Sequence edits in a nanobody against a Thoeris anti-defense 2-like protein

A loop phenylalanine, cradled by several nanobody side chains, distinguishes this site on the target, a Thoeris anti-defense 2-like domain-containing protein. Beside it lie a strand with exposed backbone, a lysine, and a patch of tryptophans and valines. All structures and binding outcomes described here are predictions, with no affinity measurement behind them.

Target sequence: MTFSKAFEEVKHGKAMRLPQWNKDVSIKAQYPDEHSKMTAPYLYVESRFGRVPWKETNIELFSNDWEVVNDG

Starting nanobody: QLQLVESGGGLVQAGGSLRLSCTASGSTYNMGWFRQGPGKEREFVAVIYWDGGDTYYVDSVKGRFTISRDNAKNTLYLQMNSLKSEDTAVYYCAANLFPPGVPDYWGKGTRVTVSS

A model of the two together, with the target as the first chain:
């Protein structure tokens, strides 16, 4: 699916990923809460190495191979 | 076939400082540092993003560690200040973090030991 369609699902609590990434790698949304100092939502990469804010590339944004996965 | 060579590891007392370097054999994208402590999994420490200015650090090192790069020399740095015993680990240089935090290339590592 397109980035746009996958991103809508991520805003509603799901995760998204590209097929070439290892199976533990996905992008999720972090919303402000009592454990976060961020004042706005942002996207982060989750993997076995930890969480890192996602900074997109055009290659990623223009991909049609996005997959939606359950957060979990 | 990108090669990453770390240097600057060693034995240092708690509260001390150390500067790690990593030279890449070619052009890179995102670059970062990871570490693996005794009996622990390899974990993210810091990244410097491809756009040349943004950085991100794991909370446990914020305010103490500074990542930087010199693109002309294909060299990545980690300045480590106010070192603690929990910073003891093998530190790995990493490159082409696509997506960020998931490296394509690893260095062989350099050992940092922080004595109390």
């Amino acid at each position: 699916m397109t980035f746009s369609k996958a991103f809508e699902e991520v805003k509603h609590g799901k995760a998204m990923r590209l097929p070439q990434w290892n199976k533990d790698v996905s992008i999720k949304a972090q919303y402000p809460d009592e454990h976060s100092k961020m004042t706005a939502p942002y996207l982060y990469v989750e993997s076995r190495f930890g969480r890192v804010p996602w900074k997109e590339t055009n290659i990623e944004l223009f991909s049609n191979d996005w997959e939606v996965v359950n957060d979990g | 076939q990108l090669q990453l060579v770390e240097s600057g590891g060693g034995l240092v007392q708690a509260g001390g400082s150390l500067r790690l370097s990593c030279t890449a054999s070619g052009s890179t994208y995102n670059m970062g540092w990871f570490r693996q402590g005794p009996g622990k999994e390899r974990e993210f420490v810091a990244v410097i993003y491809w756009d040349g200015g943004d950085t991100y650090y794991v909370d446990s090192v914020k305010g103490r560690f500074t990542i930087s790069r010199d693109n002309a020399k294909n060299t990545l740095y980690l300045q480590m200040n106010s070192l603690k015993s929990e910073d003891t680990a093998v530190y790995y240089c990493a490159a082409n973090l696509f997506p960020p935090g998931v490296p394509d290339y690893w260095g062989k590592g350099t050992r940092v030991t922080v004595s109390s």

Numbering runs sequentially along each chain and follows no antibody scheme. The phenylalanine is target F49, which meets binder F34, R42, P103 and W106 and shares a backbone hydrogen bond with binder F44. Every edit is in the binder, and each mutant is compared with the parent sequence, meaning the best design so far.

(1) The edit is Y to V at position 49, in CDR2, where the tyrosine hydrogen-bonds to the backbone of target P53 and rests against target K55. Predicted affinity is far lower. The mutant has no reliable placement on the target, plausibly because valine lacks both the hydroxyl and the reach that these contacts need.

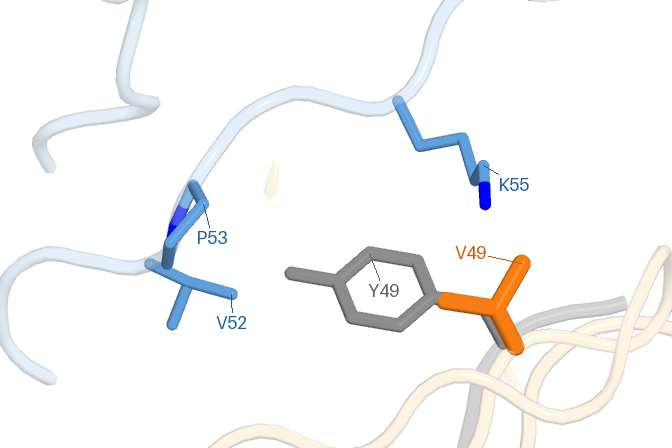
Y to V at position 49, laid onto the parent pose near target V52, P53 and K55, with the old side chain gray, the new one orange and target residues blue. Only one of the repeated predictions is pictured each time, with dashes for its possible hydrogen bonds; the discussion ignores those that don't recur across predictions.

(2) In CDR3, P to W at position 99 replaces a proline nestled against target W21, V25 and V45. The modelled interaction gets weaker, and the binding geometry becomes uncertain. Although tryptophan is hydrophobic, it may be too bulky here, and it gives up proline's restraint on the backbone.

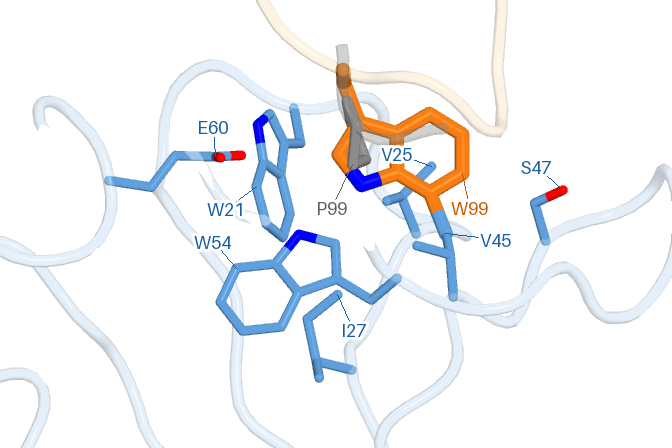
P to W at position 99, with target W21, V25, V45 and W54.

(3) The CDR2 edit D to Y at position 54 removes an aspartate that forms a salt bridge with target K55. Predicted binding is essentially unchanged, and the edit is not kept. The tyrosine and binder P100 now lie against that lysine, while the binder loses the Y49 hydrogen bond, the D51 salt bridge and the P103 contact with target F49. New packing may offset these losses.

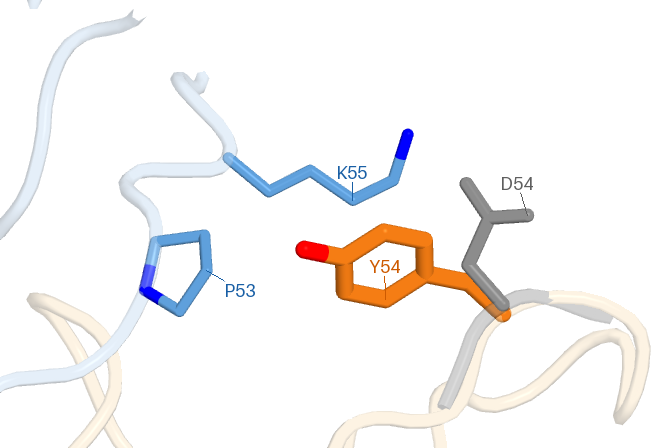
D to Y at position 54, beside target P53 and K55.

(4) This mutant carries W to K at position 50, a CDR2 site with no consistent target contact. It comes out behind in the prediction and has no dependable pose. Contacts do not explain this, though the aromatic ring may help support the loop.

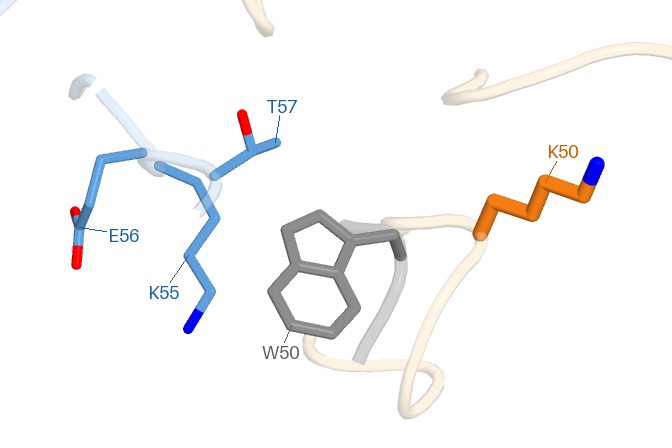
W to K at position 50, with target K55, E56 and T57.

(5) G to Q at position 101 adds a side chain where CDR3 only grazes target S47, F49 and V52. The edit is predicted to diminish binding. No clear pose emerges; space may be tight, or the turn after the two prolines may need backbone angles that favor glycine.

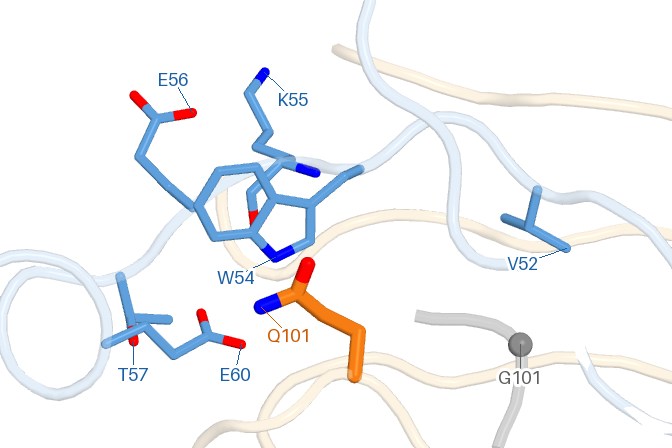
G to Q at position 101, overlaid on the parent pose near target V52, W54 and K55.

(6) Three edits come together: Y to V at position 49, Y to N at position 56 and P to D at position 100. In that order, the old residues touch target P53 and K55, V52 and P53, and W54. Predicted binding is sharply reduced, with no trustworthy complex. The valine is already costly alone, so any added penalty from putting polar groups against nonpolar surface cannot be separated out.

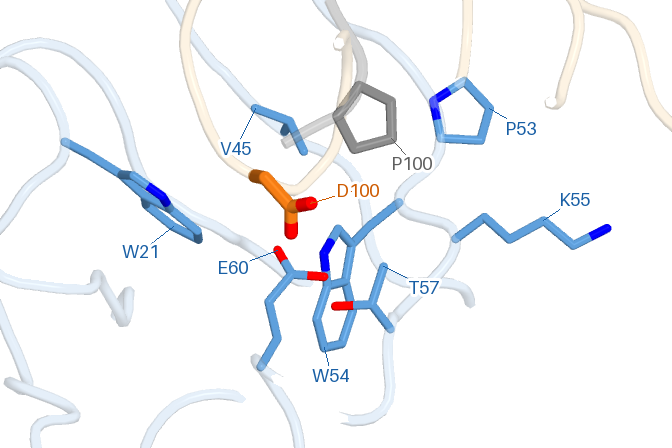
P to D at position 100, overlaid on the parent pose near target P53, W54 and K55.

(7) This mutant combines Y to E at position 49, D to L at position 51 and F to Y at position 98. The original tyrosine engages target P53 and K55, the aspartate pairs with that lysine, and the phenylalanine leans on target T57 and E60. The modelled interaction gets much weaker. New contacts cannot be assigned; loss of the binder Y49 ring is a plausible cause, but no edit is isolated.

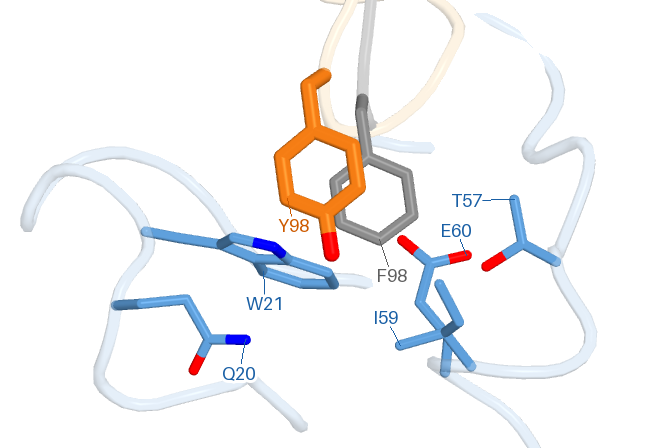
F to Y at position 98, with target W21, T57 and E60.

(8) The edits are Y to G at position 29, N to G at position 96 and V to S at position 102. The CDR1 tyrosine brushes target T57, the asparagine has no regular partner, and the valine contacts target V25. Predicted affinity is about level, so the parent sequence stays. The glycines make no lasting contact, and the serine skims target W21, N22 and V25. Binder P103 leaves target F49, perhaps compensated by new packing of binder F44 against target F49 and binder P100 against target V52.

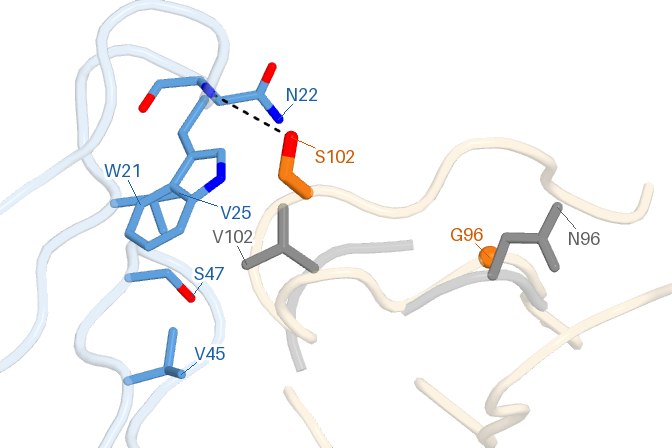
V to S at position 102 and N to G at position 96, with target W21, N22 and V25.

(9) Y to G at position 29 and N to G at position 96 now accompany V to G at position 102, again replacing the residues that brush target T57 and contact target V25. This mutant comes out far behind in the prediction, without a settled pose. It differs from mutant 8 only at position 102, suggesting that in this background a small side chain there keeps CDR3 from becoming too flexible.

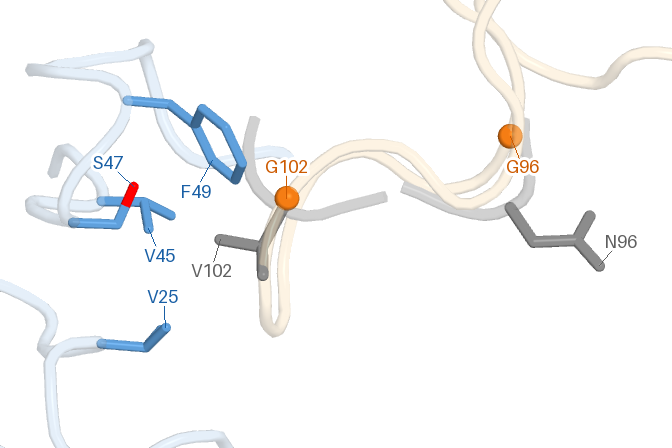
V to G at position 102 and N to G at position 96, with target V25, S47 and F49.

(10) G to K at position 101 replaces the glycine that lightly touches target S47, F49 and V52. Predicted binding is greatly reduced, and the pose is unresolved. As with glutamine, a long side chain probably crowds or distorts the turn.

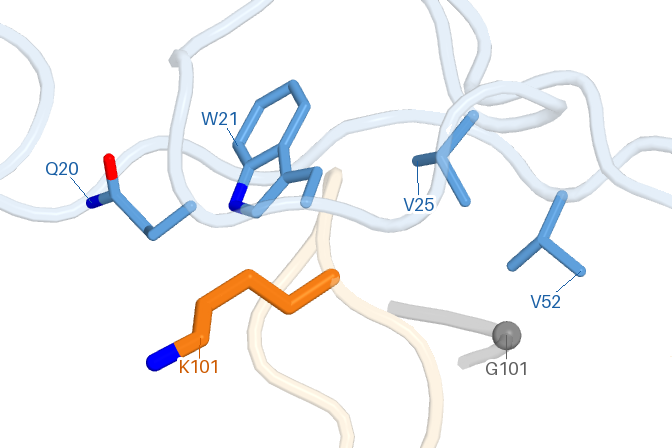
G to K at position 101, overlaid on the parent pose near target W21, V25 and V52.

(11) P to V at position 99 puts a small branched residue where proline meets target W21, V25 and V45. Predicted affinity is much lower, with no convincing arrangement of the complex. Since valine is near proline's size, bulk cannot be the whole explanation at this position; the ring's shape and rigidity likely matter.

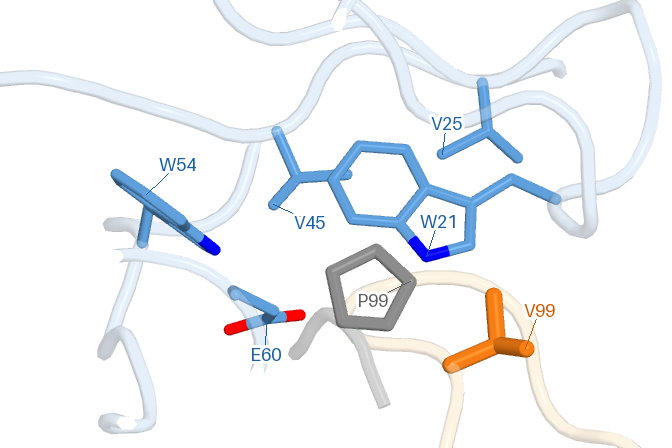
P to V at position 99, with target W21, V25 and V45.

(12) The edit P to M at position 100 exchanges the proline lying against target W54. It is predicted to diminish binding severely. The new contacts are uncertain, but a flexible methionine may neither fix the loop's shape nor sit as snugly against a tryptophan.

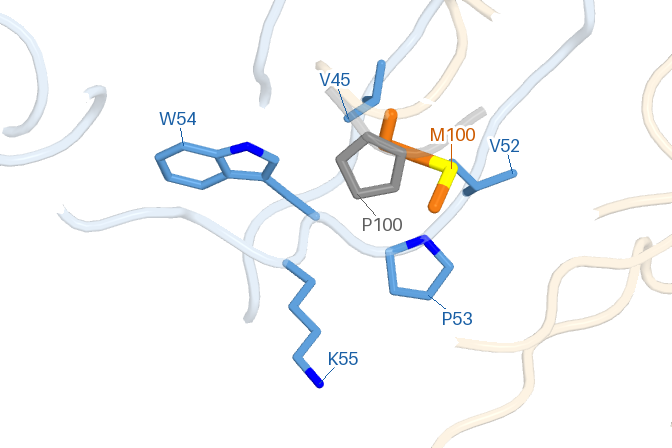
P to M at position 100, with target V52, P53 and W54.

(13) W to F at position 50 puts a smaller aromatic ring at a site lacking steady target contact. The modelled interaction gets much stronger, and this mutant becomes the parent sequence. The phenylalanine also has no consistent partner, but neighboring binder D51 trades its salt bridge with target K55 for a backbone hydrogen bond to that residue. The effect seems indirect: phenylalanine may let CDR2 settle better while retaining hydrophobic support that lysine cannot supply.

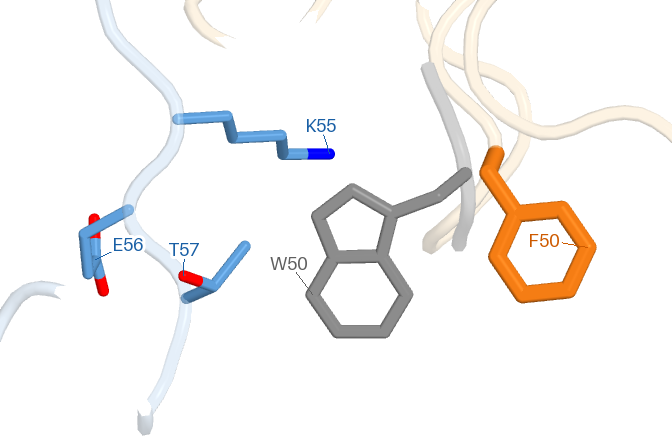
W to F at position 50, with target K55, E56 and T57.

(14) The new parent sequence receives D to Y at position 51, Y to W at position 56 and F to N at position 98. The old residues respectively hydrogen-bond to target K55, cover target V52 and P53, and lean on target T57 and E60. Predicted binding is improved, and all three edits are carried forward. Binder Y51 has no stable contact, binder W56 rests on target P53, and binder N98 only grazes target E60. A broad indole suits a proline surface, but the contacts do not clearly explain the gain, and no single edit can be credited.

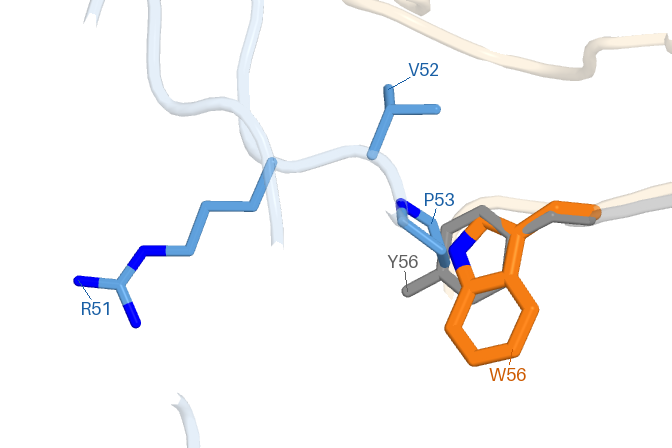
Y to W at position 56, with target R51, V52 and P53.

(15) This mutant has Y to Q at position 49, D to E at position 54 and P to L at position 100. The tyrosine engages target P53 and K55, the aspartate packs and pairs with that lysine, and the proline meets target W54. Predicted affinity is far lower, and no reliable pose results. Glutamate preserves the charge, so the other two edits are likelier causes, consistent with mutants 1 and 12.

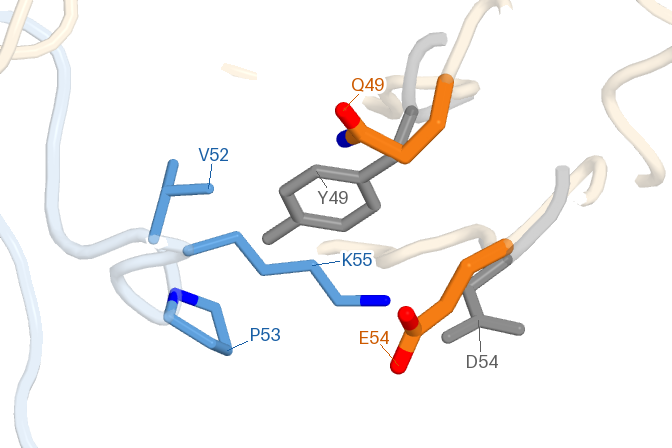
Y to Q at position 49 and D to E at position 54, overlaid on the parent pose near target V52, P53 and K55.

(16) P to M at position 99 replaces a proline that now contacts target W21 and V45. The mutant falls far behind in the prediction, its placement unclear. Like tryptophan and valine, methionine offers nonpolar surface but presumably cannot hold the CDR3 turn.

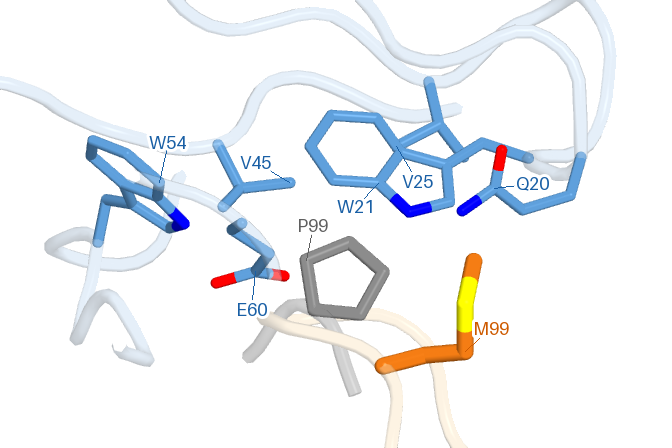
P to M at position 99, with target W21, V25 and V45.

(17) The edit Y to H at position 51 changes a residue with no persistent target contact. Predicted binding is about the same, and the parent sequence is retained. The histidine makes a backbone hydrogen bond to target K55, which apparently brings little net benefit.

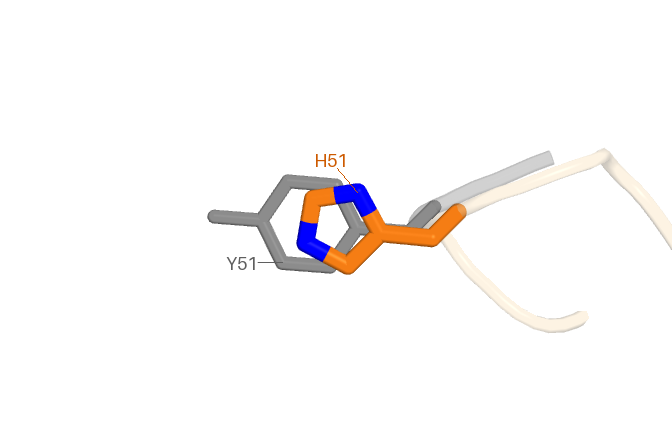
Y to H at position 51, with no target residue close enough to be drawn.

The best design overall is mutant 14, carrying W to F at position 50, D to Y at position 51, Y to W at position 56 and F to N at position 98. Its predicted affinity is far higher than that of the starting nanobody, although confidence in its modelled interface is only moderate.

Final nanobody: QLQLVESGGGLVQAGGSLRLSCTASGSTYNMGWFRQGPGKEREFVAVIYFYGGDTWYVDSVKGRFTISRDNAKNTLYLQMNSLKSEDTAVYYCAANLNPPGVPDYWGKGTRVTVSS

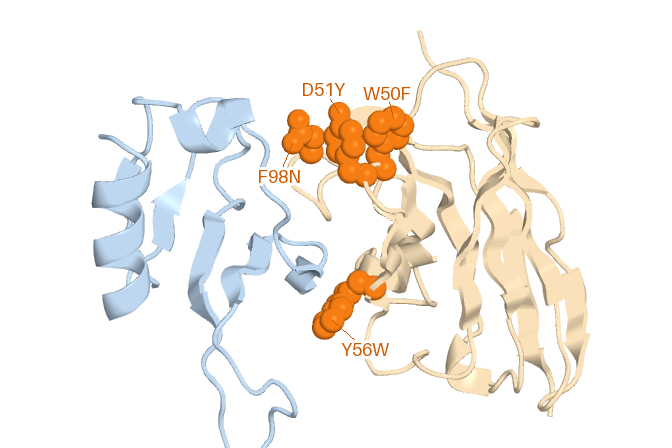
The final complex, with the target pale blue, the binder pale orange and side chains that differ from the start as orange spheres.

Against this target, the predictions favor a binder that combines a cradle for target F49 with precisely shaped loops. Binder F34, R42, F44, P103 and W106 supply the cradle, though none is tested by an edit. In CDR3, they favor proline at position 99 against target W21 and V45, proline at 100 against target W54, and glycine at 101. Position 102 keeps a valine against target V25, with serine tolerated in one combination.

In and around CDR2, the predictions favor tyrosine at position 49, reaching the backbone of target P53, and phenylalanine at 50, apparently as loop support. Position 54 can meet target K55 with aspartate or tyrosine, an aromatic residue at 56 covers target P53, and position 51 is comparatively permissive. The edits to avoid, on these predictions, are replacing binder Y49, P99 or P100, adding a long side chain at 101, putting lysine at 50, and placing glycines at both 96 and 102.